A binder for this site, on a MerR regulatory family protein from Bacillota, has to cover greasy side chains that lie among charged ones. The surface is mostly helical, with leucine, isoleucine and phenylalanine interspersed with aspartate and glutamate. All structures and binding effects described here are computed predictions, plausible perhaps, but not measured.

Target sequence: MYTIGQVARFLGVSRDTLKFYEEKGLVKPVQDKENGYRRYSLFDIDDVLTVNFYREIDVEIKQIQKLKNHGNLEEIESLLDKQEKK

Starting design, a 93-residue minibinder: SKIKAQKAWVRARKKAKNVDEAKEIYGDLFRDIAKENGLSESAIEARAKRYQDLIEEAEKAGDEDLVYTILDIAVHGANNPVYLPSAEELASQ

Predicted starting complex, target first:
């Protein structure tokens, strides 16, 4: 498990960006019941990497939200084709 | 080329029929992407060892979903300019 500060350093993003992703439901780290600190698993780190990638290729937050809720490999492939043609 | 690398990830995800095949396919893909992004051979092998250690721990726990997640992180990390350093890698800097 990793702290928000460790994740920010490893992935080159601000703590505010990570909080924004959580607010949008794109990353769901477990909160420690006693102190409220975020605990990132490897699953959460992969989510951050994935969100960062989609943003880098100009995919809107609302589209990323839809993809995470209903996305499959075919939808991901279609999105990649669309963004490549831009 | 980030889109090209992600498309390769999609193909790897579709192709791998079991965890052993996934480790081979993702390992090759990770190395190809890392090399294209300018990582040295020693940096690539250090990252590979880190991921192998994580995969071995996940396999001991019987957590196959975690093995696939670690493989995804390896490929996505190579495609994004970030990496999860081991304690050994942090100390070597």
């Amino acid at each position: 498990m990793y702290t928000i500060g460790q994740v920010a350093r490893f992935l080159g993003v601000s703590r505010d960006t990570l909080k924004f992703y959580e607010e949008k439901g794109l990353v769901k780290p477990v909160q420690d019941k006693e102190n409220g600190y975020r605990r990132y698993s490897l699953f959460d780190i992969d989510d951050v990497l994935t969100v960062n990638f989609y943003r880098e290729i100009d995919v809107e937050i609302k589209q990323i939200q839809k993809l995470k809720n209903h996305g499959n490999l075919e939808e991901i492939e279609s999105l990649l084709d669309k963004q490549e043609k831009k | 080329s980030k889109i090209k690398a992600q498309k390769a990830w999609v193909r790897a995800r579709k192709k791998a029929k079991n965890v052993d095949e996934a480790k081979e396919i993702y390992g090759d893909l990770f190395r190809d992407i890392a090399k294209e992004n300018g990582l040295s051979e020693s940096a690539i092998e250090a990252r590979a060892k880190r991921y192998q250690d994580l995969i071995e721990e996940a396999e001991k726990a019987g957590d196959e979903d975690l093995v696939y997640t670690i493989l995804d992180i390896a490929v996505h990390g190579a495609n994004n300019p970030v990496y999860l350093p081991s304690a050994e890698e942090l100390a070597s800097q």

The binder's helix 1 lies against the target's Phe53, Leu73 and Leu80, while its helix 4 covers the target's Leu42, Phe43, Asp46 and Leu49. Each step modifies the parent sequence, meaning the best design so far.

The first step is Q6F/K14N/I73Y. Binder Gln6 rests on target Phe53 and Leu80, Lys14 pairs with target Glu74 and Glu77, and Ile73 meets target Leu42, Asp46 and Leu49. This variant is predicted to bind far worse. It has no reliable placement on the target, so lost salt bridges and crowding by the rings are only possible explanations.

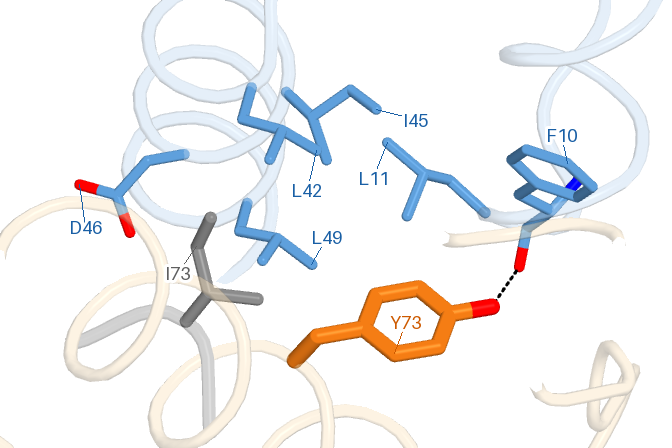
I73Y, with the old side chain gray, the new one orange, and target residues including Leu42, Asp46 and Leu49 blue. Only one of the repeated predictions is pictured each time, with dashes for its possible hydrogen bonds; a bond that most other predictions lack is treated as absent in the text.

N80Q lengthens a helix 4 amide that grazes target Leu49 and Glu56. It leaves a stronger predicted binder and joins the parent sequence. Gln80 only brushes target Leu49 and Asn52, so the contacts do not explain the gain.

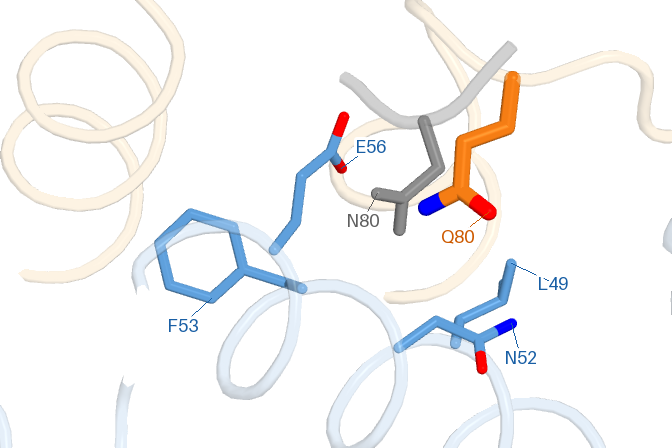
N80Q beside target Leu49, Asn52, Phe53 and Glu56.

Q6M replaces the helix 1 glutamine lying on target Phe53 and Leu80. Computed binding comes out about equal to that of the parent sequence, which stays. Methionine touches the same pair, suggesting that extra hydrophobicity buys little here.

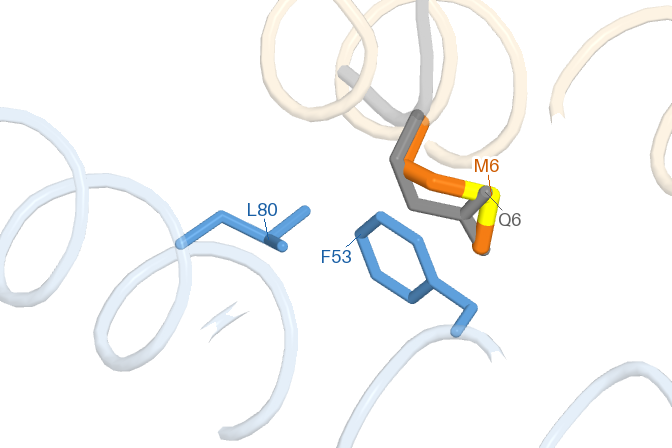
Q6M with target Phe53 and Leu80.

In K2Y/W9E/L90Y, the outgoing Lys2 forms a salt bridge with target Glu56, Trp9 covers target Leu73, and Leu90 in helix 5 touches target Tyr2. According to the model, binding decreases greatly. Tyr2 of the binder adds target Ile57 but lacks the salt bridge, Glu9 makes no lasting contact, and Tyr90 moves to target Leu42. Losing the charge pair or the tryptophan packing could each be responsible.

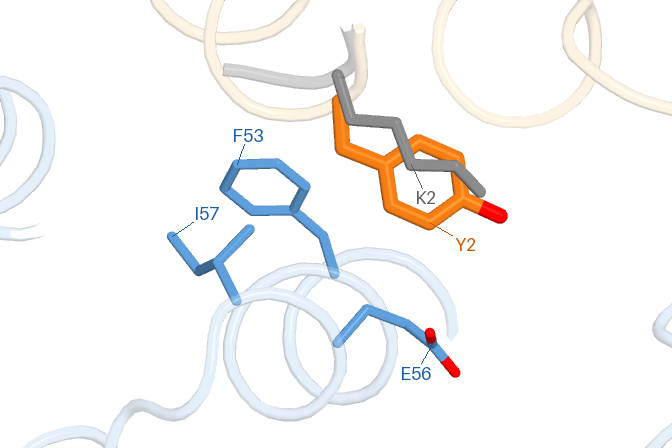
K2Y with target Phe53, Glu56 and Ile57.

Next comes R13K/A43E/I70T. Binder Arg13 leans on target Leu73, Ala43 in helix 3 has no regular partner, and Ile70 sits against target Leu42. The predicted verdict is stabilizing for binding, and all three replacements are carried forward. Lys13 keeps its contact, Glu43 stays free, and Thr70 only skims Leu42. Elsewhere, binder Thr69 reaches target Asp46, and the Pro85 backbone hydrogen-bonds to target Tyr2. The binder may settle differently, but no single replacement can take the credit.

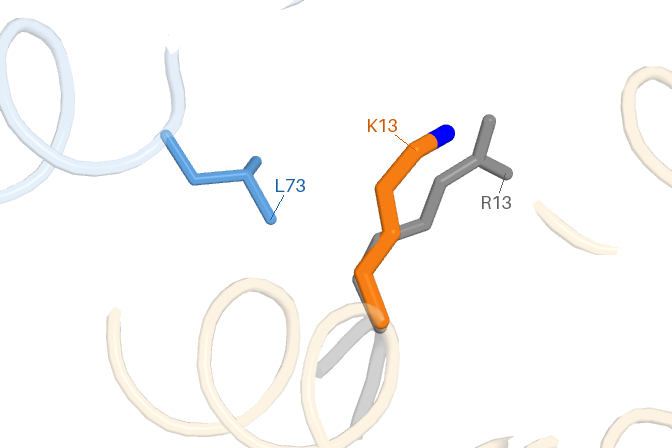
R13K beside target Leu73.

K7Y/W9I/T69F alters both contact helices. Binder Lys7 pairs with target Asp81 and Glu84, Trp9 touches target Leu73 and Ile76, and Thr69 meets target Phe43 and Asp46. The variant is expected to bind far worse, and no dependable bound arrangement emerges. Tyrosine cannot replace lysine's charge, which is one plausible cause among several.

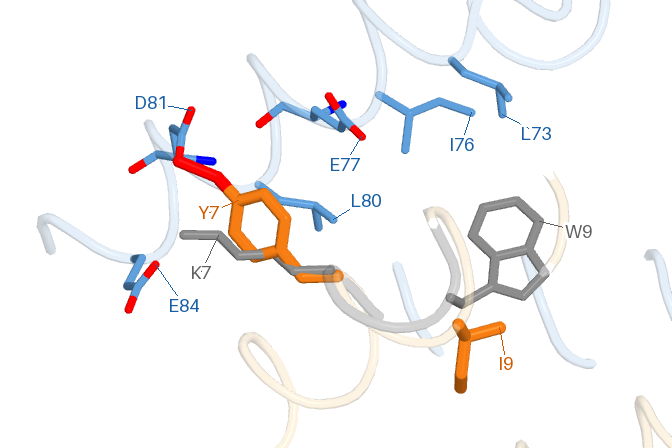
K7Y/W9I with target Leu73, Ile76, Leu80, Asp81 and Glu84.

Q6M now returns on the updated parent sequence, where Gln6 still contacts target Phe53 and Leu80. It leaves a weaker predicted binder. Methionine keeps both partners, while binder Gln80 loses its packing against target Leu49. The effect of a replacement evidently can depend on the surrounding sequence.

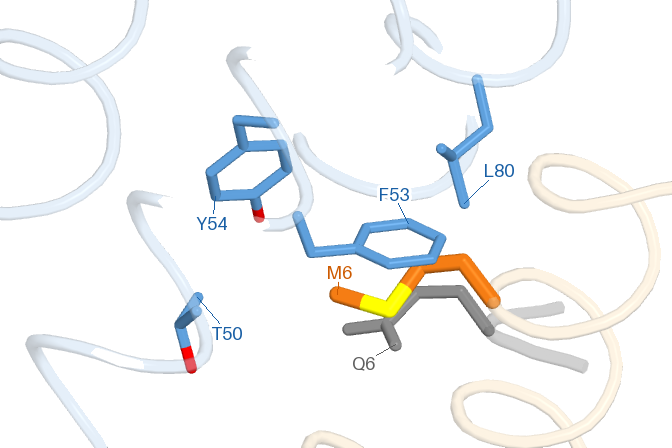
Q6M amid target Thr50, Phe53, Tyr54 and Leu80.

I3R changes a helix 1 isoleucine nestled among target Ile57, Leu80, Gln83 and Glu84. Modelled binding comes out far weaker than for the parent sequence. Arg3 retains only Gln83, hydrogen-bonding to its backbone. That bond probably cannot repay the lost nonpolar packing, even with target acids nearby to attract arginine.

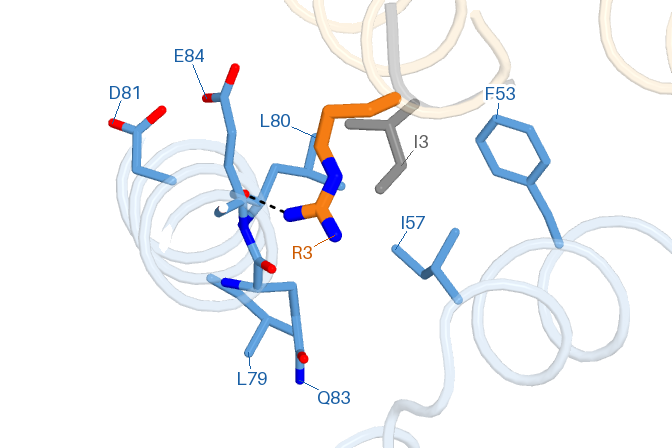
I3R with target Ile57, Leu80, Gln83 and Glu84.

Q6D puts a short acid in place of the glutamine on target Phe53 and Leu80. In the model, it sharply decreases binding. Both contacts persist, but binder Gln80 slips off target Leu49 and Pro85 loses its hydrogen bond. Aspartate may be too short to hold its charge clear of the hydrophobic patch, and it also tends to weaken helices.

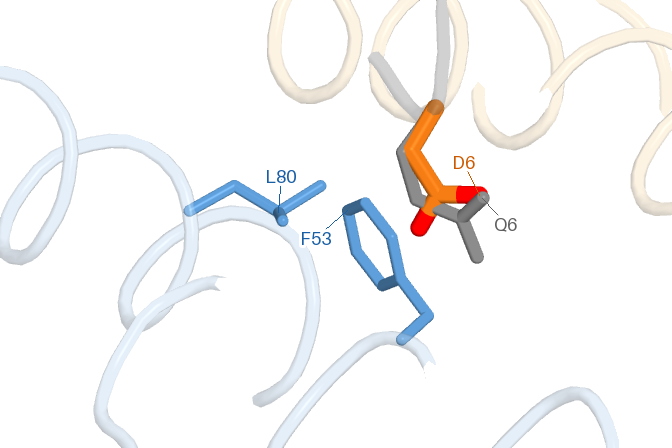
Q6D against target Phe53 and Leu80.

Q6L/H76R/N79F changes that same glutamine along with two helix 4 residues, His76 on target Leu49 and Asn79 at the edge of target Phe53. The computed verdict is strongly destabilizing. Leu6 keeps its partners, Arg76 adds a salt bridge to target Asp46 and a hydrogen bond to target Thr50, and Phe79 finds no stable contact. Meanwhile binder Ile3 leaves target Ile57, so the new local bonds may come at the expense of the overall fit.

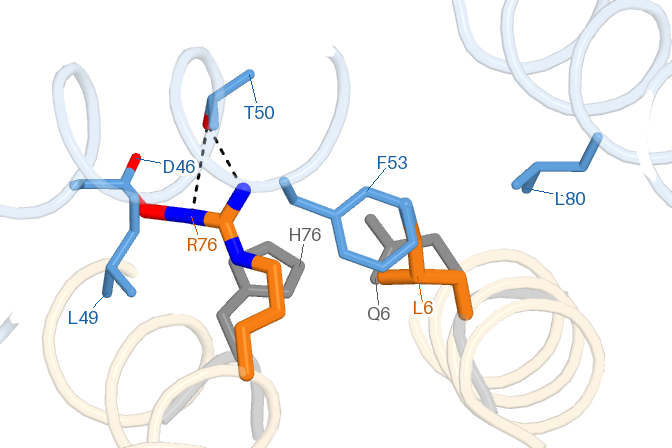
Q6L/H76R with target Asp46, Leu49, Thr50, Phe53 and Leu80.

S42A removes a hydroxyl from helix 3, at a position with no persistent target contact. The variant is predicted to bind about the same and is not kept. Alanine is equally unengaged, which probably explains the indifference.

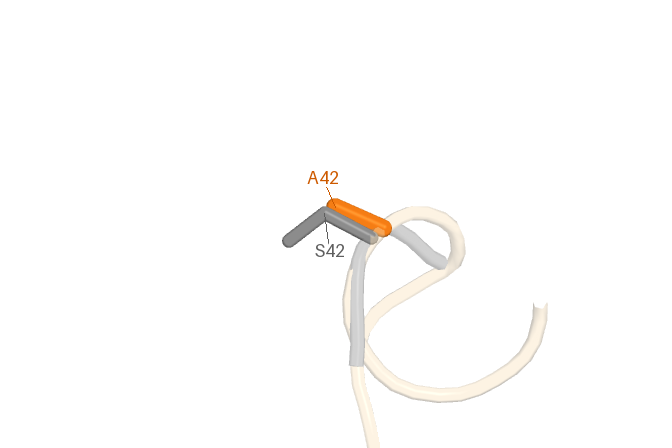
S42A, with no target residue near enough to draw.

In Q6I/K13A/L66I, the old residues touch target Phe53 and Leu80, Leu73, and Leu42 and Phe43, respectively. The step leaves a much weaker predicted binder. All those contacts survive, and Ile6 even adds target Ile57, though binder Lys7, Thr69 and Leu84 each lose some packing. Branching near the backbone may disturb the helices' fit, but the cause is not isolated.

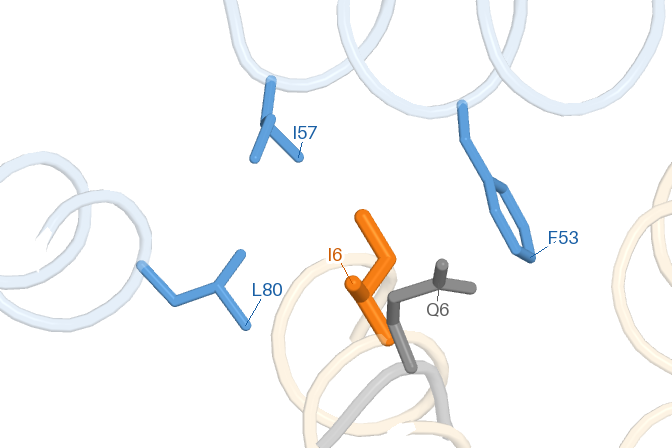
Q6I with target Phe53, Ile57 and Leu80.

K15E reverses a helix 1 charge that has no regular partner on the target. Predicted binding comes out about equal, and the parent sequence stands. Glu15 also stays clear, presumably too far from the target's acids to matter.

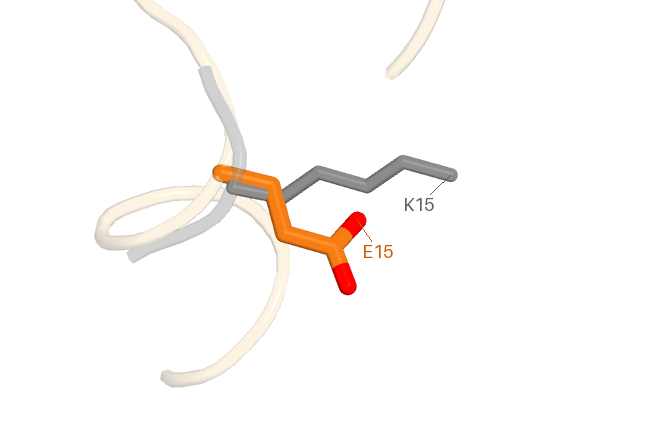
K15E, with no target residue within drawing distance.

H76N shrinks the helix 4 residue resting on target Leu49. According to the model, binding decreases. Asn76 merely grazes target Asp46, and neither it nor binder Gln80 now packs against Leu49. Asparagine probably lacks the reach to cover that leucine.

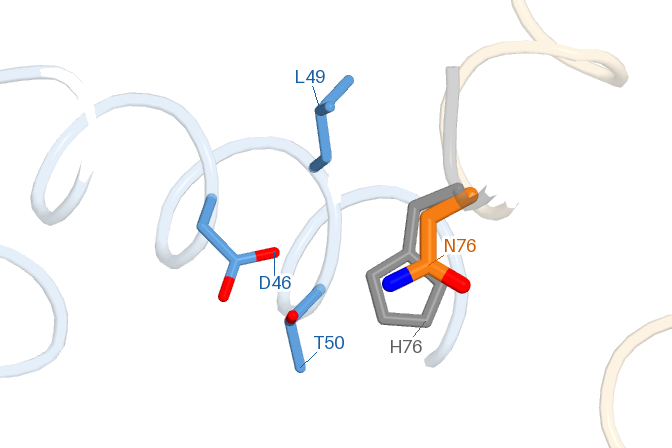
H76N near target Asp46, Leu49 and Thr50.

V10E replaces a helix 1 valine set against target Leu73 and Glu77. The prediction is that it destabilizes binding. Glu10 shifts to target Ile76, while binder Lys13 loses Leu73 and Lys14 loses its salt bridge to Glu77. Repulsion between the glutamates and poorer cover of Leu73 are likely reasons.

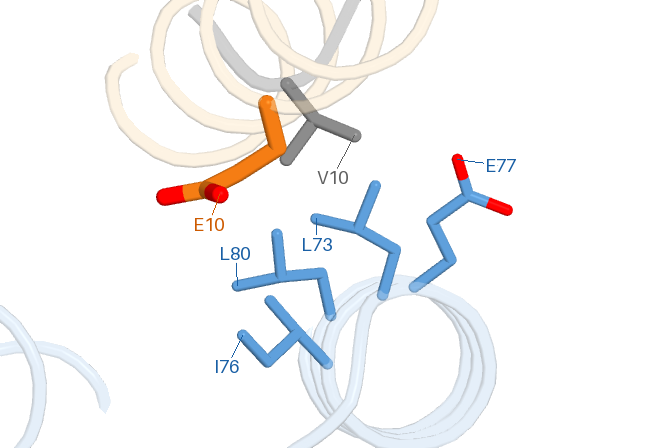
V10E with target Leu73, Ile76, Glu77 and Leu80.

Now consider Q6E/R47I/L90E. Binder Gln6 lies on target Phe53 and Leu80, Arg47 in helix 3 has no lasting contact, and Leu90 touches the target's Tyr2, Gln6 and Phe10. This variant is predicted to bind better and becomes the parent sequence. Glu6 keeps both partners, Ile47 stays free, and Glu90 retains only Phe10. Binder His76 gains a hydrogen bond to target Asp46, and Gln93 reaches target Arg9. Unlike aspartate, glutamate may be long enough to pack while keeping its charge in water, although its own contribution is unknown.

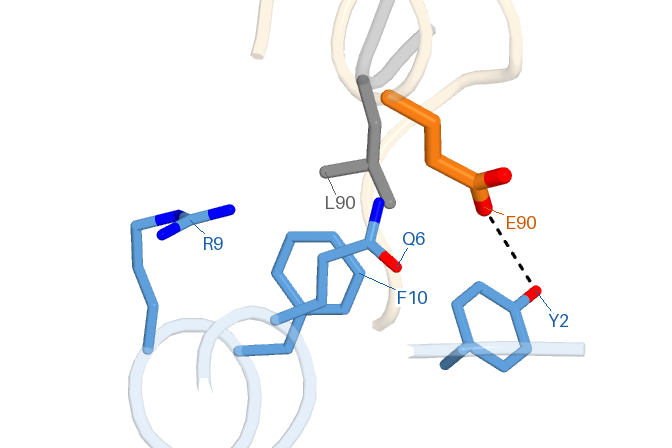
L90E with target Tyr2, Gln6, Arg9 and Phe10.

D72Q neutralizes a helix 4 aspartate that sits close to the like charge of target Asp46. It leaves a weaker binder in the prediction. Gln72 touches and hydrogen-bonds to Asp46, but binder His76 loses its own bond to that residue, and Trp9 comes off target Leu73. Relieving the apparent repulsion seems to displace more useful interactions.

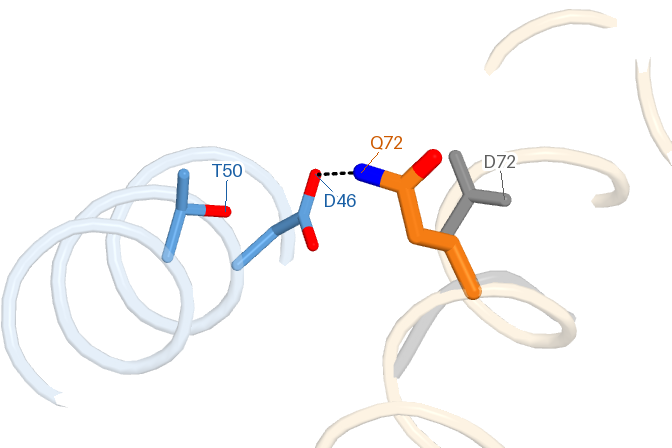
D72Q beside target Asp46 and Thr50.

Q52E/L66K/T69V changes the unengaged Gln52 in helix 3, Leu66 on target Leu42 and Phe43, and Thr69 on target Phe43. Computed binding comes out about equal, so the parent sequence is retained. Glu52 remains free, Lys66 keeps only Leu42, and Val69 spans target Leu42, Phe43 and Asp46. Packing gained at one position may offset that lost at the other.

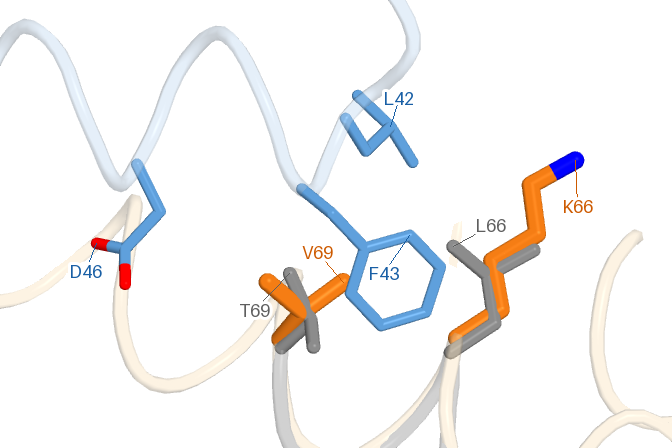
L66K/T69V with target Leu42, Phe43 and Asp46.

The best design overall carries Q6E/R13K/A43E/R47I/I70T/N80Q/L90E and is predicted to bind far better than the start, with a confidently modelled interface.

Final sequence: SKIKAEKAWVRAKKKAKNVDEAKEIYGDLFRDIAKENGLSESEIEAIAKRYQDLIEEAEKAGDEDLVYTTLDIAVHGANQPVYLPSAEEEASQ

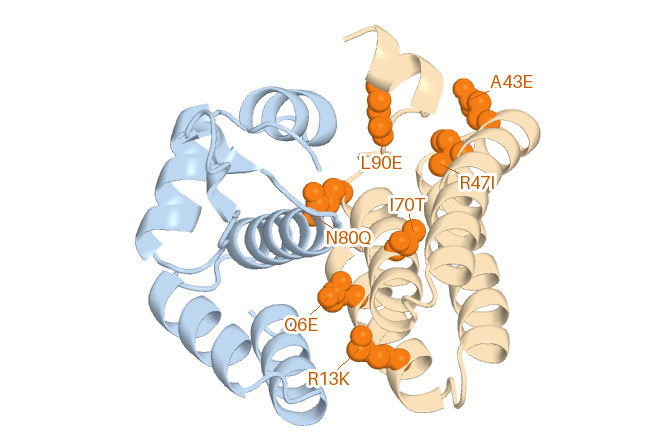
The final complex, with the target pale blue, the binder pale orange, and side chains that differ from the start as orange spheres.

For this target, the predictions favor a helix 1 with nonpolar Ile3 and Val10 against the target's Ile57, Leu80 and Leu73; the charged replacement tried at each weakens predicted binding. Binder Trp9 and Lys13 add cover for target Leu73, while Lys2, Lys7 and Lys14 pair with the surrounding acids, though these were changed only in combinations. Binder position 6 suits glutamine or, in the combination tried, glutamate. Aspartate is disfavored there, and no variant with a hydrophobic replacement improves on its parent sequence.

On helix 4, the predictions favor Gln80 and His76 over target Leu49, with His76 hydrogen-bonded to target Asp46 and binder Asp72 left in place. Binder Ile73 packs alongside, and positions 66 and 69 tolerate some joint change with target Leu42 and Phe43 still covered. The changes to avoid are those that strip hydrophobic cover or established salt bridges, or that gain one attractive bond while loosening the rest of the interface.